Scientist: The target is a Gag protein from a flowering plant (Mesangiospermae): MTDPTRPEFDILDSEGLEYHRWVSDIELTFVAKDYSATLADPESLKGNAPSEKIKVAALMFLRRHIDPSLRWEYLQLKTPKELWDALKGRFGNIHDTLLPELTVQWNEIRLVDYKKINDFNKDMLRLKARLNFCGKPITEDEMMDKTLSTFPTSALILANQYRLEHNNKRITTFNQLINLLQVAERQNQVLLNNNVRLVGTKKIPEVNYGKENTGKHPSGRGEGRTRGRERNNRGGRGGRGTDRGGFSKVWKKDTSGGTNGQTNKAHNAPSKRPVK

The starting design is a 69-residue minibinder: MSKAEQLRKVGKKILKLIEEHGKNSENAKWVKKQIREMISILKKLGEGDKDKIEDLYKRFRKIARKHLS

Folding the sequences together gives this model.
Amino acid sequence: MTDPTRPEFDILDSEGLEYHRWVSDIELTFVAKDYSATLADPESLKGNAPSEKIKVAALMFLRRHIDPSLRWEYLQLKTPKELWDALKGRFGNIHDTLLPELTVQWNEIRLVDYKKINDFNKDMLRLKARLNFCGKPITEDEMMDKTLSTFPTSALILANQYRLEHNNKRITTFNQLINLLQVAERQNQVLLNNNVRLVGTKKIPEVNYGKENTGKHPSGRGEGRTRGRERNNRGGRGGRGTDRGGFSKVWKKDTSGGTNGQTNKAHNAPSKRPVK
Amino acid sequence: MSKAEQLRKVGKKILKLIEEHGKNSENAKWVKKQIREMISILKKLGEGDKDKIEDLYKRFRKIARKHLS
Repeated sequence: MTDPTRPEFDILDSEGLEYHRWVSDIELTFVAKDYSATLADPESLKGNAPSEKIKVAALMFLRRHIDPSLRWEYLQLKTPKELWDALKGRFGNIHDTLLPELTVQWNEIRLVDYKKINDFNKDMLRLKARLNFCGKPITEDEMMDKTLSTFPTSALILANQYRLEHNNKRITTFNQLINLLQVAERQNQVLLNNNVRLVGTKKIPEVNYGKENTGKHPSGRGEGRTRGRERNNRGGRGGRGTDRGGFSKVWKKDTSGGTNGQTNKAHNAPSKRPVK
Repeated sequence: MSKAEQLRKVGKKILKLIEEHGKNSENAKWVKKQIREMISILKKLGEGDKDKIEDLYKRFRKIARKHLS
């Protein structure tokens, strides 16, 4: 974007993941533009209330630096202070509100649910980064174990071979495992169920709002199981139909069905922790 | 309130955010020490120190981008 309304820094996305960075960018920039008073509590202004012209400029600046969906959601807020406070209320505790959702996503992500290895790789790496952002780092071994424990039933022999390679230290990183999987994918050794004509990898989306127990998590979150929101079932196709974007649902449906004790085999998964 | 004072206040908020939500806790101690030094420098600056204030502003932005994103 090259117009004068182009953002001066990354905008706040609709999920608020970088809220604290965005707040810092706004506050620093408002010092430079002399807009800081528009965000201050009225009593702290000591009679130096900002002009209406400055308030409008600050509001327009804030609106330019948030996602369009947030702009529409908060269009009724007519002062920068109102918008600022609303965003703080929504995203100010993003780490605490996001972690339960990410934990459910981690528990439900499975290799078998993906049509393409590259899509699984991208989602796993994103999930790792987001969990790390929330203070819950995921190790390479955990990444590999999650992957190996969620293979489609048709590829369990291959999973056992890779598990041996991992145990013998011949592969030790998630990237090494993904490279092997991509080779196997090209050689048709990781069987994709071609009966599925749908697109995408939906399973994870259902989990987006599955809050597990709000306590009891091994990490001490104590989130236990979510009330109702959690979908311990992996297959929670629900919400599926042709929705979940691409449809390597093959990975999700078939393999999970069968000896997909993967859900079961992912007992280290939160589900096992139901008793926790 | 002067620009240096405003920037110092924002710097203190960034310090607190890094303490509570910092992305990389292993280096957080060193980064927090740098922020405290920058805040101390700002206490000594006045209106004639525009270039120095601008340099510190840019440095705060880099820190926030690296440690709060």

How does it sit?

Colleague: Every structure and binding outcome here is computed, not measured. Binder helices 1 and 3 lie against a target helix, with V10, I14, Y57, F60 and R61 gathered around the target's L28. Binder K3, K13 and R61 form salt bridges to target D34, E27 and D25, respectively. Binder Q6 hydrogen-bonds to target S36, while binder L17, H21 and L68 meet target H20. This design is our first reference.

Scientist: After K13→R + R65→H, does the binder bind more or less avidly?

Colleague: Apparently neither; predicted binding looks unchanged. Arginine at 13 keeps the positive charge and the salt bridge to target E27, adding some packing against it. Position 65, on helix 3, only grazes target R21 before and after. The reference stays.

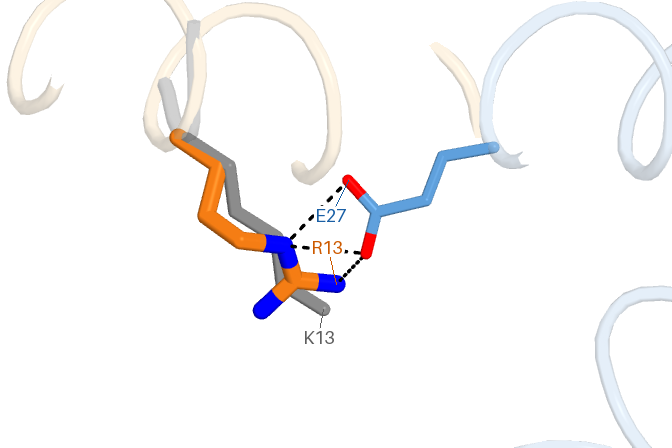
K13→R beside target E27, with the old side chain gray, the new one orange and target residues blue. Only one of the repeated predictions is pictured each time, with dashes for its possible hydrogen bonds; the discussion ignores those that don't recur across predictions.

Scientist: Consider H21→Q + F60→T. Does it raise, lower or preserve binding?

Colleague: It lowers predicted binding sharply. Binder H21 lay against target H20 and hydrogen-bonded to target H95, while F60 covered target L28. The mutant has no reliable pose. A small, polar threonine may cover that leucine poorly, but either swap could be responsible.

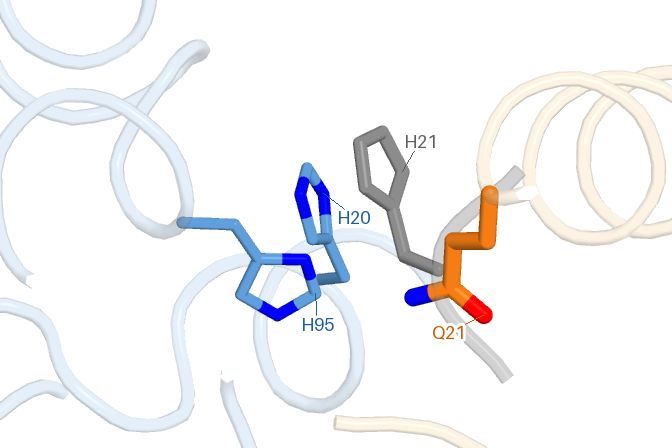
H21→Q laid onto the earlier pose, with target H20 and H95.

Scientist: If the N24→Q + Y57→M mutant were made, would it lose grip?

Colleague: No, its predicted grip would tighten, and it becomes the reference. Binder loop position 24 makes no lasting contact either way. Y57 touched target L28 and A32, and the flexible, nonpolar methionine also reaches V31. The pose shifts: binder R61 gains a hydrogen bond to target T29 and R65 a salt bridge to target D25, while K3 loses its bond to the backbone of target V31. Methionine plausibly fits this patch better, though the two swaps aren't tested separately.

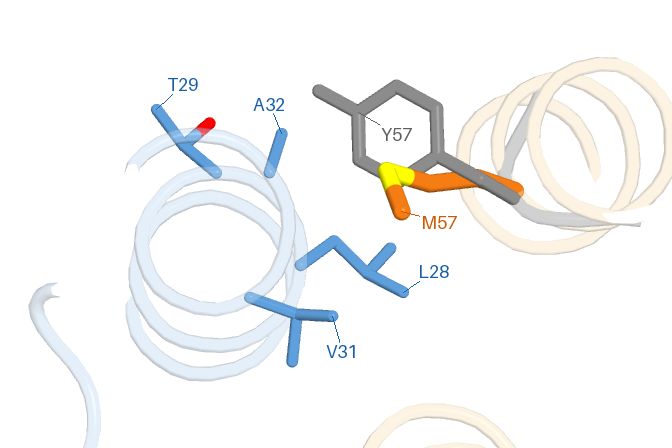
Y57→M with target L28, T29, V31 and A32.

Scientist: Does it bind better with M57→Q + S69→R?

Colleague: No, about the same in the prediction. As the pose shifts, glutamine gives up target V31 and A32 but stays against L28 and hydrogen-bonds to its backbone, perhaps an even trade. The binder's terminal S69 rested on target R21, whereas arginine only skims that residue and others nearby. The reference keeps M57 and S69.

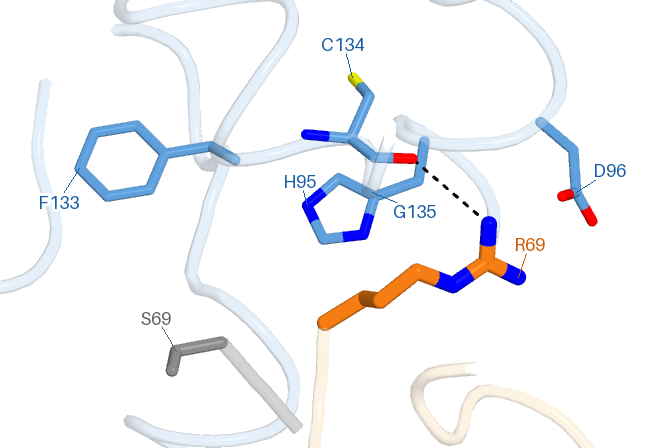
S69→R with target H95, D96, F133, C134 and G135, the old binder laid onto the new pose.

Scientist: Is the binder improved by S69→D?

Colleague: It appears not; predicted binding worsens greatly. Where serine sat against target R21, aspartate merely brushes target E18, R21 and F133. The binder moves, and its L68 leaves target H20, although H21 gains a hydrogen bond to target H95. Since the mutant carrying arginine here holds up, repulsion from target E18 is a reasonable guess.

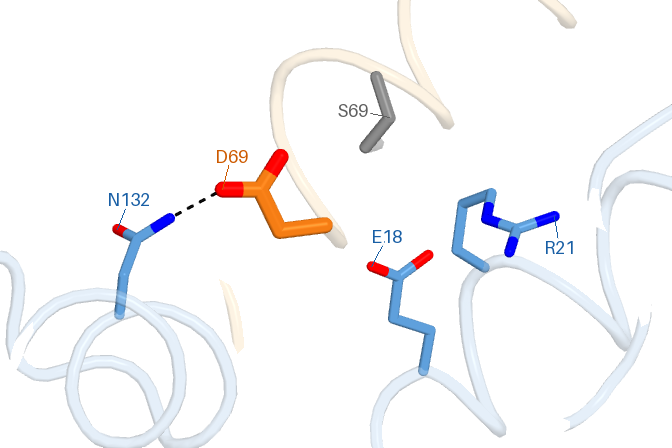
S69→D with target E18, R21 and N132.

Scientist: Which way does K3→L + L7→R shift affinity?

Colleague: Downward; predicted affinity drops steeply, with no dependable pose. Binder K3 bonded to the backbone of target A32 and paired with target D34, and a leucine side chain can do neither. L7, also on helix 1, lay at the fringe of target L28 and V31, a greasy spot that may not suit arginine. Either swap could account for the drop.

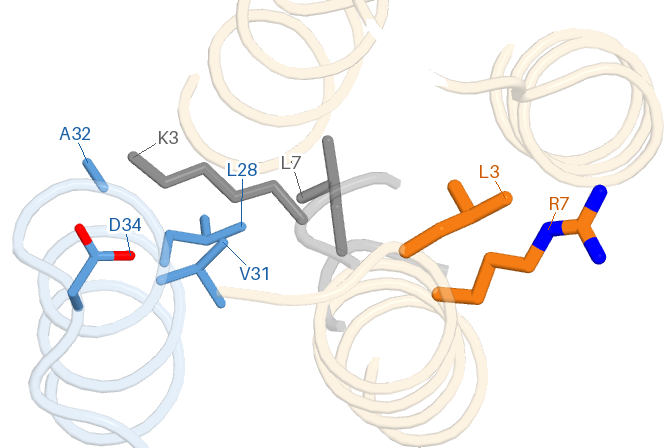
K3→L + L7→R laid onto the earlier pose, with target L28, V31, A32 and D34.

Scientist: After L17→K, is binding more or less avid?

Colleague: Neither, by the prediction, so the reference stands. Lysine keeps leucine's contact with target H20 and adds V23, but the pose shifts and binder I14 comes off target L28. The gain and loss may cancel, and the new charge forms no salt bridge.

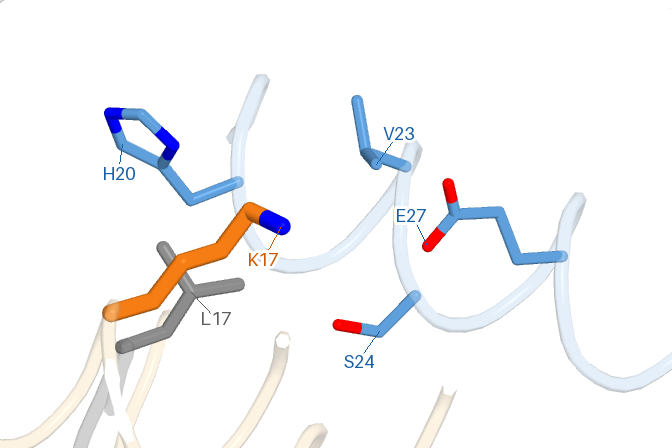
L17→K with target H20, V23, S24 and E27.

Scientist: Consider V10→R. What does it do to binding?

Colleague: It lowers modelled binding severely. Binder V10 nestled against target E27 and L28 in the middle of the interface, and the mutant cannot be placed with confidence. Arginine is probably too bulky there, even with an acidic partner close by.

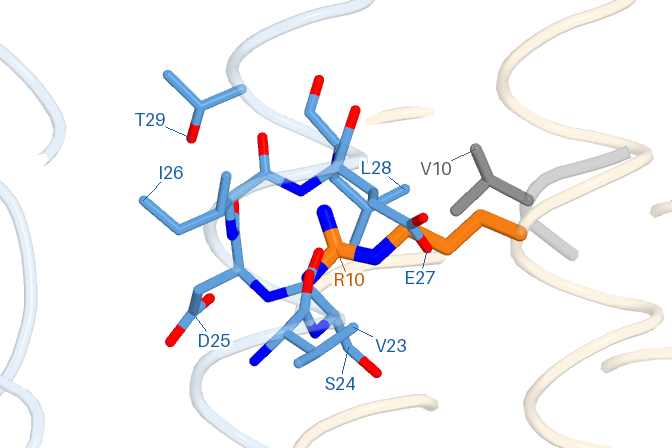
V10→R laid onto the earlier pose, with target residues V23 through T29.

Scientist: Would the L7→F mutant lose grip?

Colleague: Yes, its predicted grip would loosen greatly. Leucine hardly reached target L28 and V31, while phenylalanine presses on both and on A32. However, the pose shifts and binder Q6 loses its hydrogen bond to target S36. The ring may wedge helix 1 out of place, so more local contact need not help.

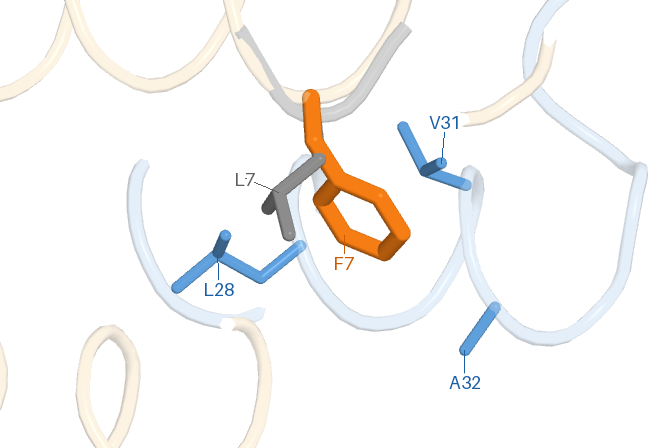
L7→F with target L28, V31 and A32.

Scientist: Does it bind better with I14→Y + H21→L?

Colleague: No, far worse in the prediction, and no trustworthy pose emerges. Binder I14 fitted against target S24 and L28, and H21 against target H20. Tyrosine may crowd the center, or leucine may be a poor substitute for the histidine ring; this pair cannot tell us which.

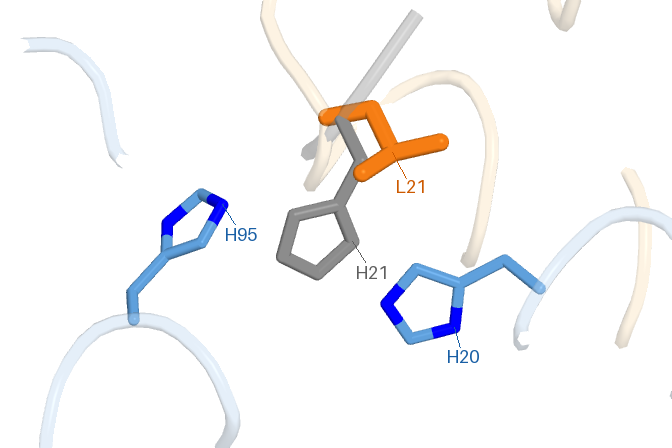
H21→L laid onto the earlier pose, with target H20 and H95.

Scientist: Is the binder improved by L17→V + S69→D?

Colleague: It appears not; computed binding is much weaker. Valine still touches target H20 as leucine did, but position 69 loses target R21 and finds no stable partner. In the shifted pose, binder M57 leaves target L28, R61 loses its bridge to target D25, and R65 comes off target R21. S69→D alone does comparable harm, so valine need not be at fault.

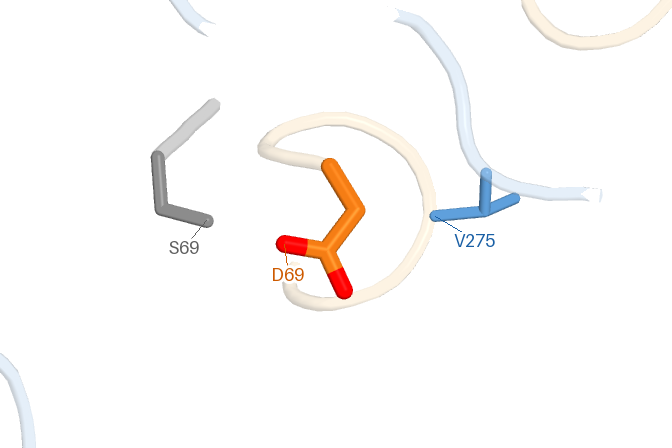
S69→D with target V275, the old binder laid onto the new pose.

Scientist: Predict the direction in which L17→R shifts affinity.

Colleague: Upward; affinity is expected to rise, and this mutant becomes the reference. Leucine leaned on target H20. With a shift in pose, arginine instead lies along target V23, hydrogen-bonds to S24 and forms a salt bridge with E27. Lysine brings no gain here, so arginine's reach and extra hydrogen-bond donors probably matter beyond its charge.

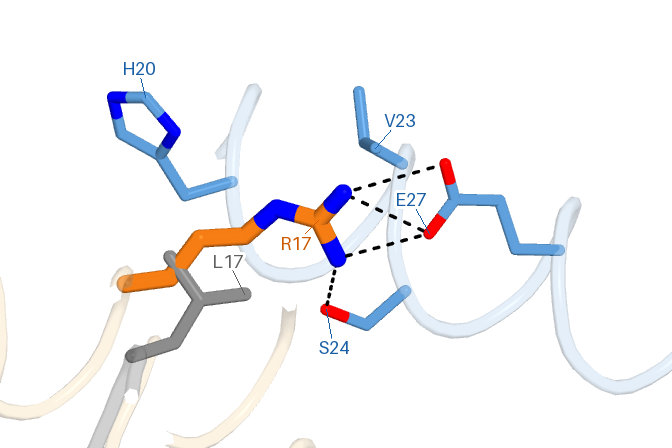
L17→R with target H20, V23, S24 and E27.

Scientist: After R61→N, does it bind more or less avidly?

Colleague: Much less avidly, the prediction suggests. Binder R61 paired with target D25, hydrogen-bonded to T29 and lay across L28. The short, neutral asparagine retains only the last contact. Binder M57, R65 and L68 also lose packing on target L28, D25 and H20, respectively, suggesting that this arginine anchors helix 3.

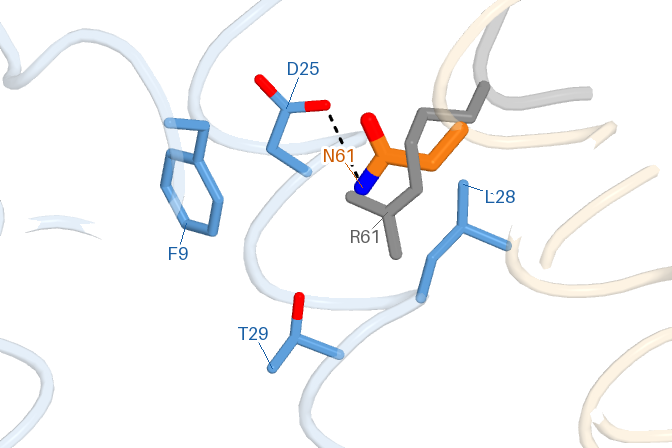
R61→N with target F9, D25, L28 and T29.

Scientist: Consider R17→H + L68→N. Is binding raised, lowered or preserved?

Colleague: Lowered a great deal, as modelled. Histidine touches target H20 but forfeits arginine's contacts with V23, S24 and E27. In the binder's tail, asparagine keeps leucine's contact with target R21 but loses H20. Binder I14 and M57 also leave target L28, and H21 leaves target H20, although binder K3 and K13 gain some packing. Both swaps remove contacts, so both may contribute.

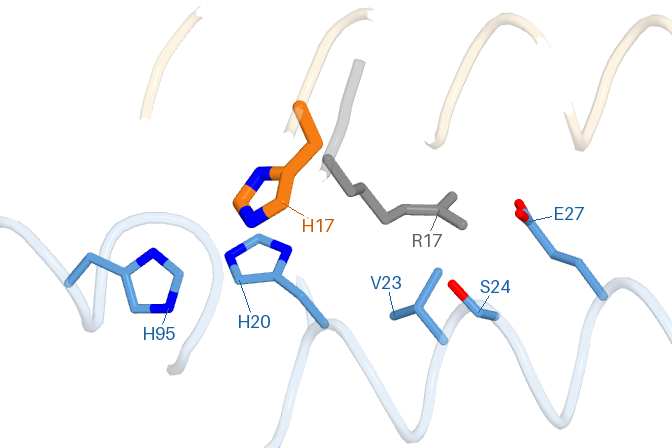
R17→H with target H20, V23, S24, E27 and H95.

Scientist: If the A64→S mutant were made, would it lose grip?

Colleague: No, its predicted grip stays about the same, and the reference keeps alanine. Either residue at this helix 3 position only grazes target R21 and S24. Serine is presumably small enough to fit without adding anything useful.

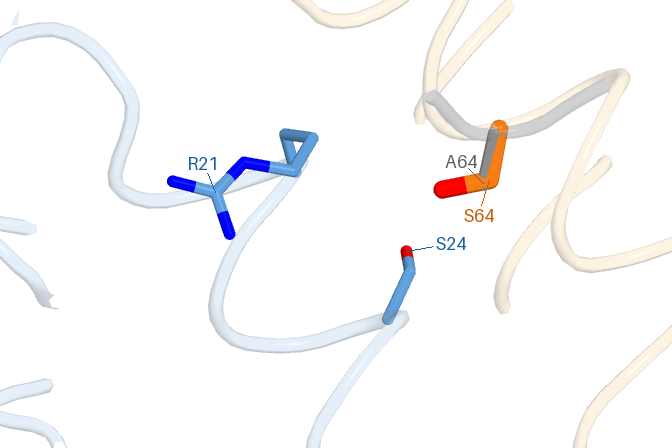
A64→S with target R21 and S24.

Scientist: Does it bind better with Q6→M + A64→V?

Colleague: No, it is predicted to bind far worse, and its placement is uncertain. Binder Q6 rested on target V31 and hydrogen-bonded to S36, a bond methionine is poorly equipped to keep. Branched valine may also crowd target R21 and S24, which alanine scarcely reached. The two effects can't be separated.

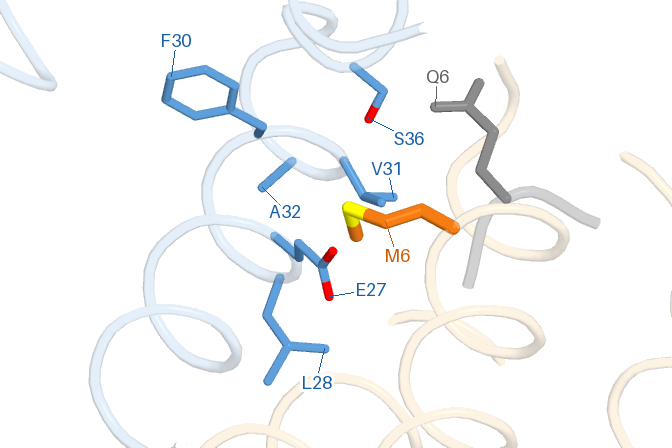
Q6→M laid onto the earlier pose, with target E27, L28, F30, V31, A32 and S36.

Scientist: Which design comes out best overall?

Colleague: The one carrying L17→R + N24→Q + Y57→M, which has a confidently modelled interface and far better predicted binding than the start: MSKAEQLRKVGKKILKRIEEHGKQSENAKWVKKQIREMISILKKLGEGDKDKIEDLMKRFRKIARKHLS

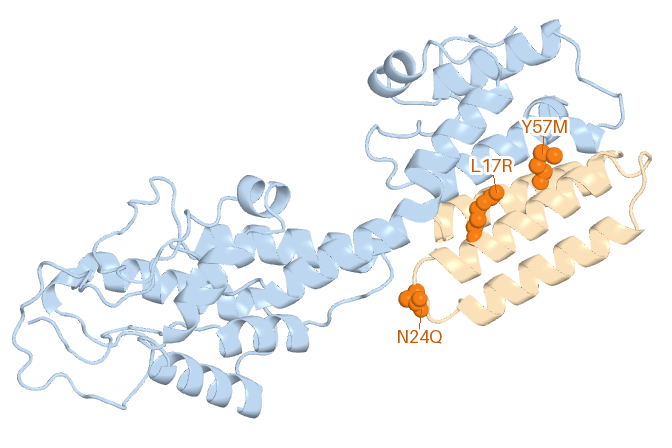
The whole final complex, with the target pale blue, the binder pale orange and side chains that differ from the start as orange spheres.

Scientist: So what does this target want from a binder?

Colleague: The predictions favor a snug nonpolar center around target L28, supplied by binder V10, I14, M57 and F60, with the methionine extending to target V31 and A32. Around it, they favor long, positive side chains facing the target's acids: R17 and K13 toward target E27, R61 and R65 toward target D25, and K3 toward target D34. Single swaps give the clearest support for arginine at 17 and 61, where it combines packing, a hydrogen bond and a salt bridge. At the ends, binder Q6 offers target S36 a polar partner, while H21 and L68 cover target H20.

They disfavor a large aromatic ring at binder position 7, arginine at 10, a short neutral replacement at 61 and aspartate at 69. Changes at binder positions 3, 6, 14, 21, 60 and 68, and valine at 64, also call for caution, though that evidence comes only from paired swaps.